Side-chain swaps in a nanobody against a bacterial enzyme

The target is a putative gamma-glutamylcyclotransferase from bacteria: MNKLFVYGTLVPGRANEHWLKNIGGTFTPATLYGVLIADGWGAAQGYPAILPCEPDSGVGEAVAGVVFASDELPAHWRALDDFEGEGYERIKVRVRLDDGTLDEAWVYALRVDDERRAKLLAGELD

The starting nanobody, numbered sequentially along its chain, is: QVQLVETGGGLVQPGGSLRLSCTASGFTLSDIFTTWYRQAPGKQRELVAVIESGSGKTNYTDSVRGRFTISRDNTKNMVYLQMNSLKPEDTAVYYCNVLGSNSWGQGTQVTVSS

Modelled complex:
């Protein structure tokens, strides 16, 4: 699957847009539902980490971003993984595209164990 | 910290029209994709319309396509949502935002009722 959902500074018009533009591909506006967490290096850079939720589940906030699609992504996953760092994991999610249809994409989500994930989703961590 | 202000909501009858306005402080709206979202009572916020940076290319969710038009006035640093042929199911709080932002303004209430 050669699709990556991005938000924050990697999107077109933000500070790190050149990473994906240099790979080459298409950007489609989309919504990922999830809980945004201030814990992580990305929060200091203006885009907090996400714990994704399912669309239409009633859980999570709308996060506006883009699906980046490119057949060149396989050559770049390692560099992208290194850029995001060990605090993040690349997982599959469902996103709602700008025409209202669902699609699958990779996203870099906050890497947490199950216990910490449960506490963050419940709002119990400071 | 992005601050976006939505105006232009109100009460209208089915078939009526409203124009929503979005202003931003702290950045230029033509430099980033600008979106309109809406949230009906008991529902999550959903994307309604988007206008791309630079080119001004637009897209819409199916339920509003042909009835709503997003546009941008670069001289005023404003984005608009023209809503025509309004239906009761369009009743919601409408929010503008920029792509990648997790900060939401107060929104502007649109109520379509006879």
């Amino acid at each position: 699957m050669n699709k990556l959902f991005v938000y924050g500074t990697l999107v077109p018009g933000r500070a790190n847009e050149h990473w994906l533009k240099n790979i080459g591909g298409t950007f489609t506006p989309a919504t990922l539902y999830g809980v945004l967490i201030a814990d992580g290096w990305g929060a200091a850079q203006g885009y907090p980490a996400i714990l994704p939720c399912e669309p239409d589940s009633g859980v999570g906030e709308a996060v506006a971003g883009v699906v980046f699609a490119s057949d060149e992504l396989p050559a770049h996953w390692r560099a992208l993984d290194d850029f995001e760092g060990e605090g993040y994991e690349r997982i599959k999610v469902r996103v709602r595209l700008d025409d209202g249809t669902l699609d699958e994409a990779w996203v870099y989500a906050l890497r947490v164990d199950d216990e910490r994930r449960a506490k963050l989703l419940a709002g119990e961590l400071d | 910290q992005v601050q976006l202000v939505e105006t232009g909501g109100g009460l209208v009858q089915p078939g009526g029209s409203l124009r929503l306005s979005c202003t931003a402080s702290g950045f230029t709206l033509s430099d980033i994709f600008t979106t309109w979202y809406r949230q009906a009572p008991g529902k999550q916020r959903e994307l309604v319309a988007v206008i791309e940076s630079g080119s001004g290319k637009t897209n819409y969710t199916d339920s509003v396509r042909g009835r709503f038009t997003i546009s941008r006035d670069n001289t005023k640093n404003m984005v608009y949502l023209q809503m025509n042929s309004l239906k009761p199911e369009d009743t919601a709080v409408y929010y503008c935002n920029v792509l990648g932002s997790n900060s939401w303004g107060q929104g502007t209430q649109v109520t379509v009722s006879s």

All structures and binding outcomes here are predictions, with no affinity measurements behind them.

The first step combines F33D in CDR1 with N59R in CDR2, and the pair is predicted to destabilize the complex greatly. In the parent sequence, F33 rests against target P12 and P29, while N59 hydrogen-bonds to target D98. The variant has no reliable pose. Replacing an aromatic ring with a charge beside two prolines may be costly, but either swap could be responsible, and neither is kept.

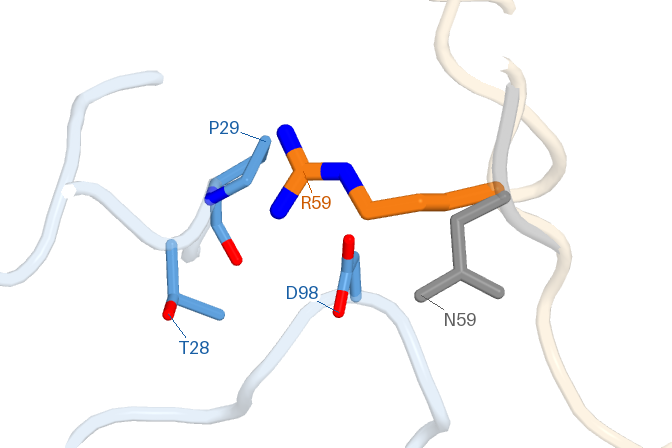
N59R near target P29 and D98, overlaid on the parent's pose, with the old side chain gray, the new one orange and target residues blue. The close-ups each come from a single predicted structure, whose polar contacts are dashed; the text follows the consensus of the predictions, so the two can differ.

Next, D31F in CDR1 is computed to be highly unfavorable. The aspartate only grazes target G13, and the phenylalanine variant cannot be placed with confidence. So marginal a contact does not explain so large a loss.

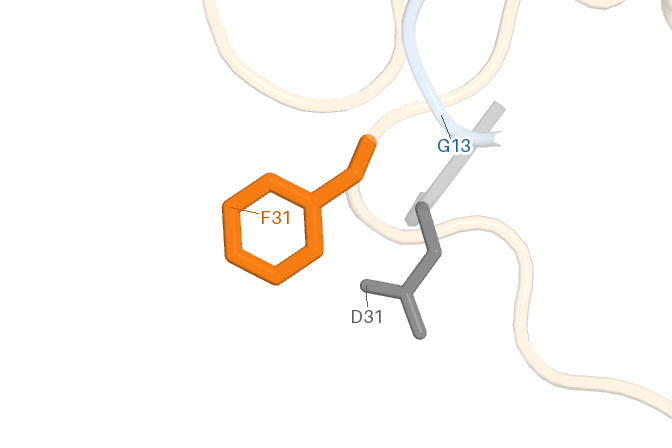
D31F near target G13, overlaid on the parent's pose.

With V50E in CDR2 and N102Y in CDR3, the nanobody is predicted to bind far more weakly. V50 lies against target P29 and D98, and N102 against target L36 and P48. No dependable pose emerges. Glutamate might repel the target's aspartate, and tyrosine might be too large, but this step cannot separate the two.

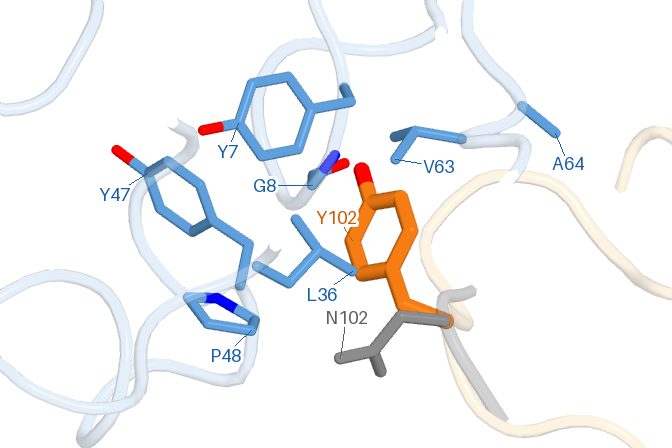
N102Y near target L36, Y47 and P48, overlaid on the parent's pose.

For G100L in CDR3, the predicted effect is strongly negative. The glycine makes a backbone-to-backbone hydrogen bond with target A64, and the variant's placement is uncertain. Glycine lets a main chain approach a surface closely and adopt unusual angles, and leucine may prevent either.

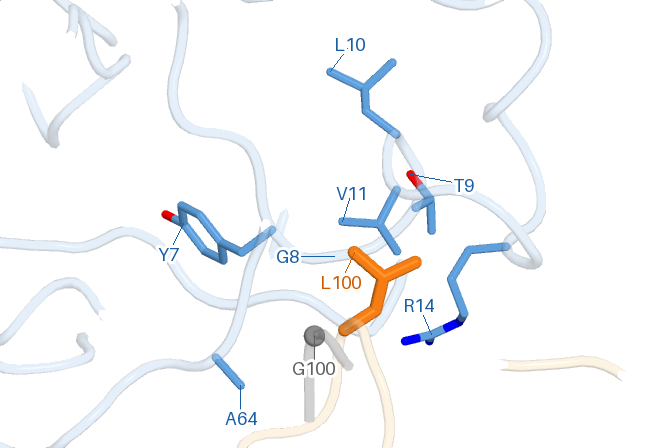
G100L near target Y7, R14 and A64, overlaid on the parent's pose.

V50F, in CDR2, is predicted to weaken binding. Valine fits against target P29 and D98, whereas phenylalanine yields no trustworthy pose. Both side chains are nonpolar, which suggests that size or shape is the difficulty.

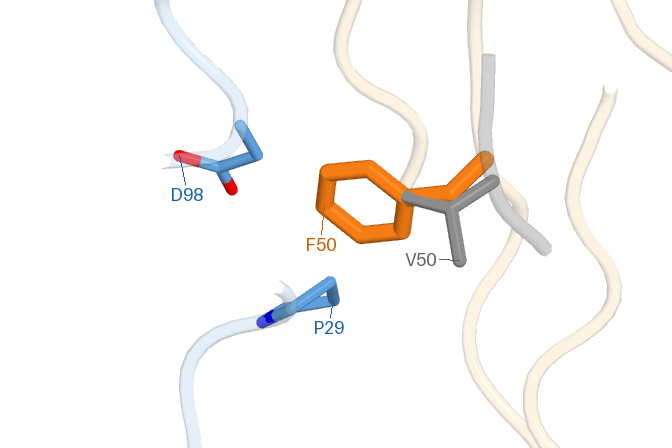
V50F with target P29 and D98.

Back in CDR1, D31G is computed to be unfavorable, though less so than D31F. The glancing contact with target G13 gives way to an uncertain pose. Since both enlarging and removing the side chain do harm, the aspartate may support the loop's own shape, although the contacts cannot show this.

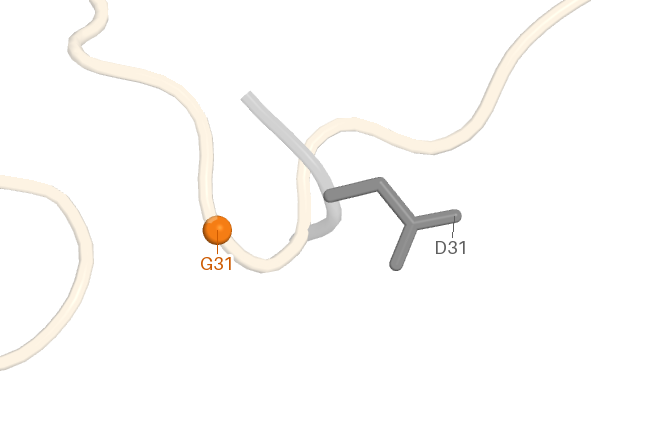
D31G, with no target residue close enough to be drawn.

The CDR3 swap N102D is predicted to destabilize the complex. Asparagine touches target L36 and P48, and the aspartate variant lacks a settled pose. The two side chains are almost the same size, so the likely cost is taking a charge out of water and setting it against nonpolar neighbors.

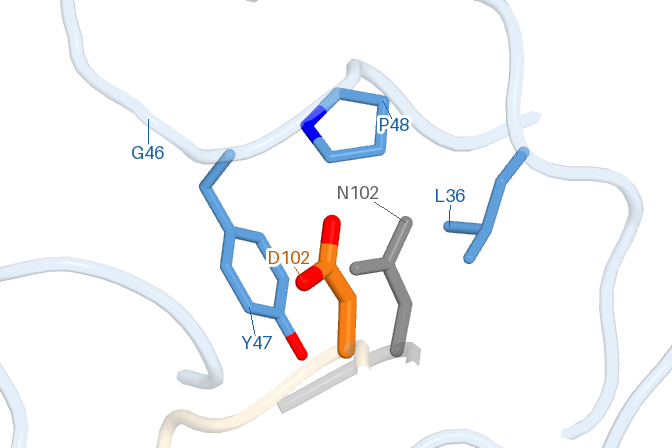
N102D with target L36, Y47 and P48.

G100R is predicted to weaken binding severely. As with leucine, the CDR3 glycine's backbone bond to target A64 is exchanged for a pose that cannot be trusted. A charged and a nonpolar replacement fare alike, which points to limited room or backbone geometry.

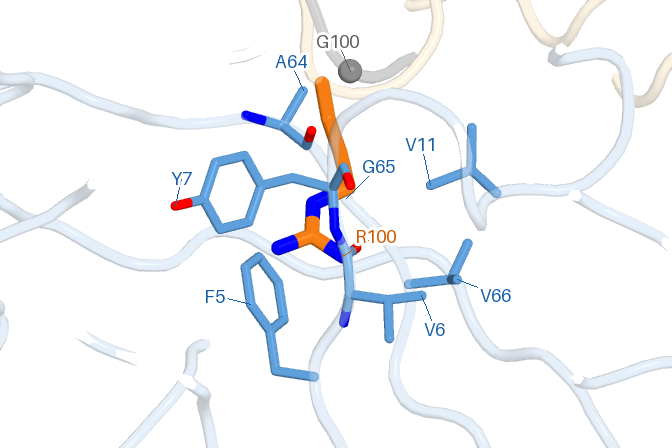
G100R near target Y7, V11 and A64, overlaid on the parent's pose.

One position earlier in CDR3, L99F has a strongly negative predicted effect. Leucine covers target A64, G65 and V66, a stretch of strand with little side-chain bulk. The variant has no clear placement, perhaps because a rigid ring cannot settle where leucine does.

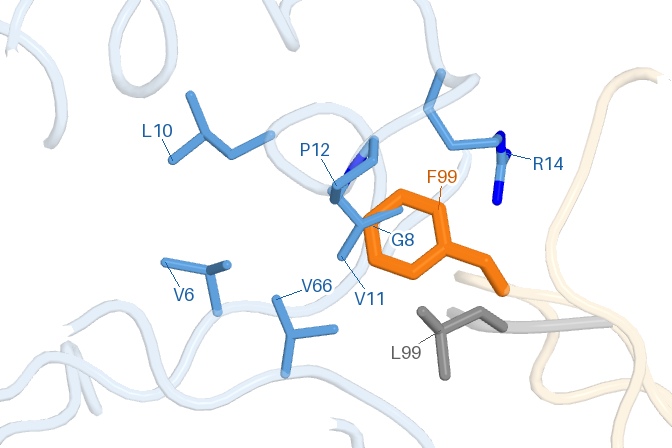
L99F near target V11, R14 and V66, overlaid on the parent's pose.

Pairing V50F with the CDR3 swap S101W gives a nanobody predicted to bind more weakly. V50 normally meets target P29 and D98, while S101 only brushes target R14. The pose is again uncertain. V50F is already unfavorable alone, so we learn only that tryptophan does not rescue it.

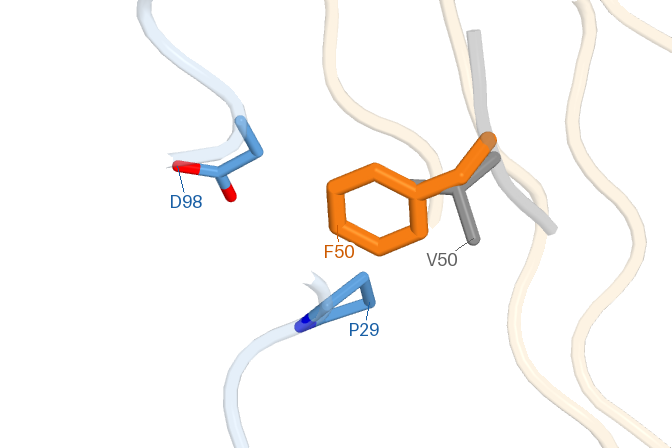
V50F with target P29 and D98.

Together, G100A and S101F in CDR3 are computed to be very unfavorable. They alter the glycine bonded to target A64 and the serine at the edge of target R14, leaving no reliable pose. Even a methyl group may be too much at binder position 100, but the phenylalanine could equally be the cause. The parent sequence is still the starting one.

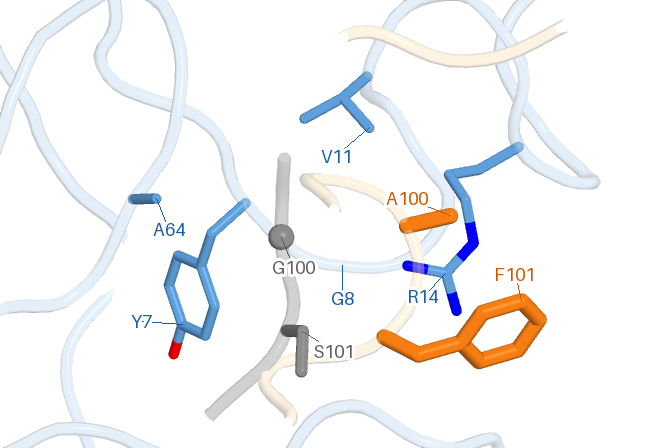
G100A and S101F near target R14 and A64, overlaid on the parent's pose.

N102I, in CDR3, is predicted to stabilize the complex. Isoleucine touches the same target residues as asparagine, L36 and P48, and probably suits them better because it buries hydrocarbon instead of a polar amide. That reading also fits the penalty for aspartate. The gain comes even though binder F33 loses target P12 and binder T61 loses its backbone bond to target D98. N102I enters the parent sequence.

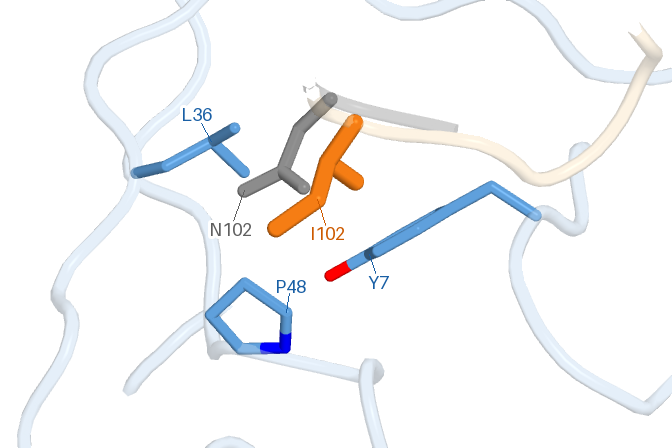
N102I with target Y7, L36 and P48.

The CDR3 swaps L99M and S101T are together predicted to strengthen binding greatly. In the current parent sequence, leucine touches target P29, A64 and G65. Methionine keeps these, adds target V66 and forms a backbone hydrogen bond to target R14. Threonine also hydrogen-bonds to R14, which serine only brushed.

The surroundings adjust as well. Binder G100 trades its backbone bond with target A64 for one with target Y47, I102 reaches target Y7, and F33 reaches target V66, while I32 leaves target R14 and Y37 leaves target A62. Flexible methionine and branched threonine plausibly seat the loop better, though neither can be credited alone. Both join the parent sequence.

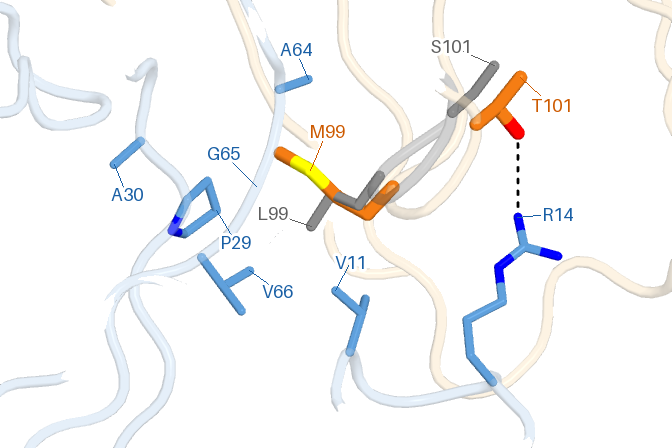
L99M and S101T with target R14, P29, A64, G65 and V66.

M99L with G100L is predicted to destabilize the complex severely. These CDR3 residues supply backbone bonds to target R14 and Y47, respectively, and the variant has no dependable pose. The result agrees with the earlier G100L step, but it also undoes a swap from the favorable pair, so both may contribute.

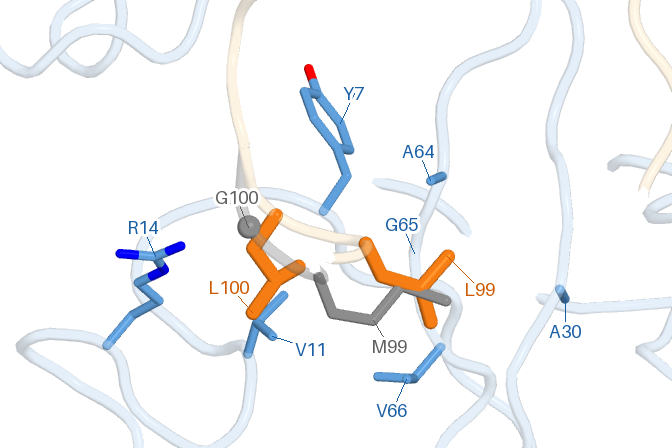
M99L and G100L near target R14, A64 and V66, overlaid on the parent's pose.

For T101G with I102P in CDR3, the predicted effect is strongly negative. Threonine's hydrogen bond to target R14 disappears, as does isoleucine's packing against target Y7, Y47 and P48, and neither replacement holds a lasting contact. Binder M99 also loses its bond to R14. Glycine removes a hydroxyl and proline constrains the backbone, so together they may reshape the loop.

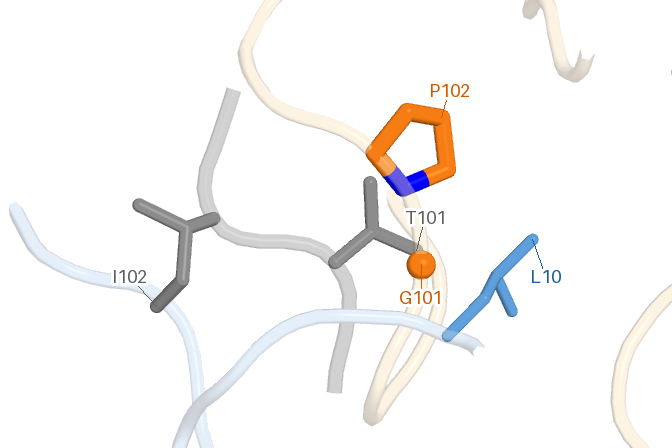
T101G and I102P near target L10, with the old binder overlaid on the new pose.

With M99W in CDR3, the nanobody is predicted to bind much more weakly. Tryptophan keeps target G65 and V66 and reaches target V6, E17 and F27, but gives up target P29, A64 and the backbone bond to R14. Binder G100, T101 and I102 lose target Y47, R14 and Y7, respectively. As phenylalanine also suggested, a large ring here seems to displace the loop, and its new contacts do not repay the loss.

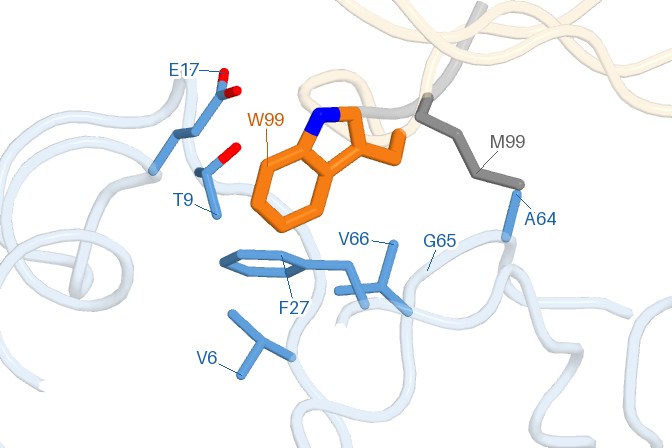
M99W with target V6, E17, F27, G65 and V66.

The CDR3 swap T101R is computed to be highly unfavorable. Threonine hydrogen-bonds to target R14, whereas arginine only skims R14 and target A64. The backbone bonds of binder M99 and G100 vanish, along with I102's contact with target Y7. A long, positive side chain beside another arginine probably both crowds and repels it.

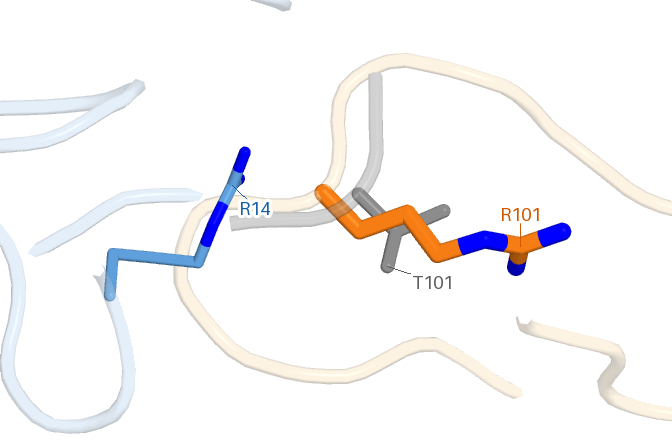
T101R with target R14.

V50W, in CDR2, is predicted to weaken binding sharply. Tryptophan still touches target P29 and D98, as valine does, so the changes appear elsewhere. Binder T101 loses its bond to target R14 and I102 loses target Y7, while I32 regains R14 and Q44 shifts a hydrogen bond from the backbone of target G60 to that of D56. The extra bulk may tilt the nanobody, consistent with the penalty for phenylalanine.

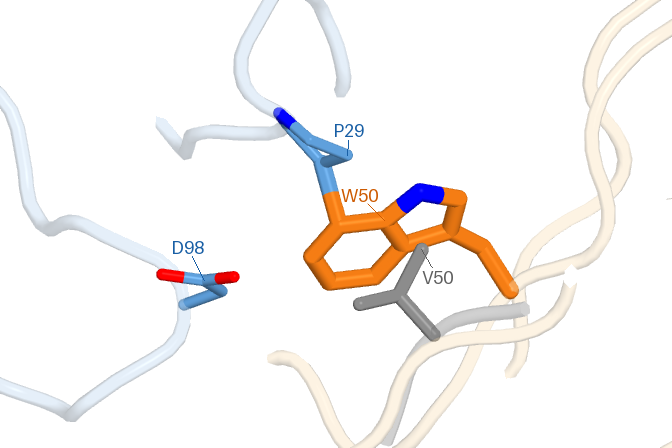
V50W with target P29 and D98.

The best design carries L99M, S101T and N102I. It has a confidently modelled interface and is predicted to bind far more tightly than the start: QVQLVETGGGLVQPGGSLRLSCTASGFTLSDIFTTWYRQAPGKQRELVAVIESGSGKTNYTDSVRGRFTISRDNTKNMVYLQMNSLKPEDTAVYYCNVMGTISWGQGTQVTVSS

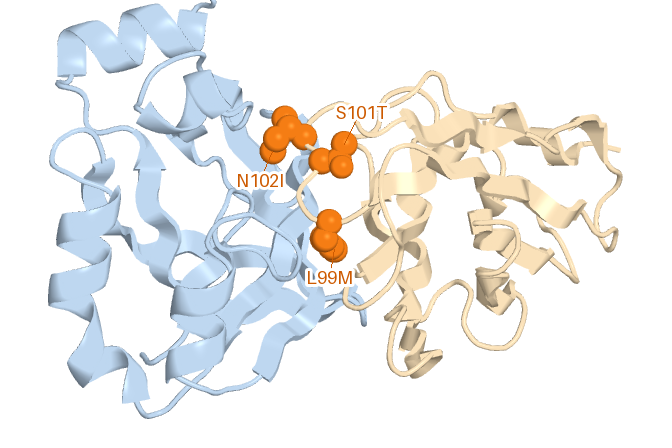
The final complex, with the target pale blue, the binder pale orange and the changed side chains as orange spheres.

For this target, the predictions favor a closely fitted CDR3. Binder position 99 suits a flexible nonpolar side chain, methionine, against target P29 and A64 to V66. Position 100 is best left as glycine, with its backbone bonded to target Y47. Position 101 suits a small hydrogen-bonding side chain, threonine, beside target R14, although its benefit appears only together with methionine. Position 102 favors a branched hydrocarbon against target Y7, Y47 and P48.

Outside that loop, the modelled interface retains F33 against target F27, P29 and V66, a compact V50 against target P29 and D98, and N59 bonded to D98. The framework contributes too, though it is never varied: Y37 bonds to target T31, Q44 to the backbone of target V59 and G60, and R45 to target Y33, while L47 and W104 touch target D98 and A62. The predictions argue against aromatic rings at binder positions 50 and 99, added bulk at 100, arginine at 101, a negative charge at 102, and replacing D31, however little of the target it touches.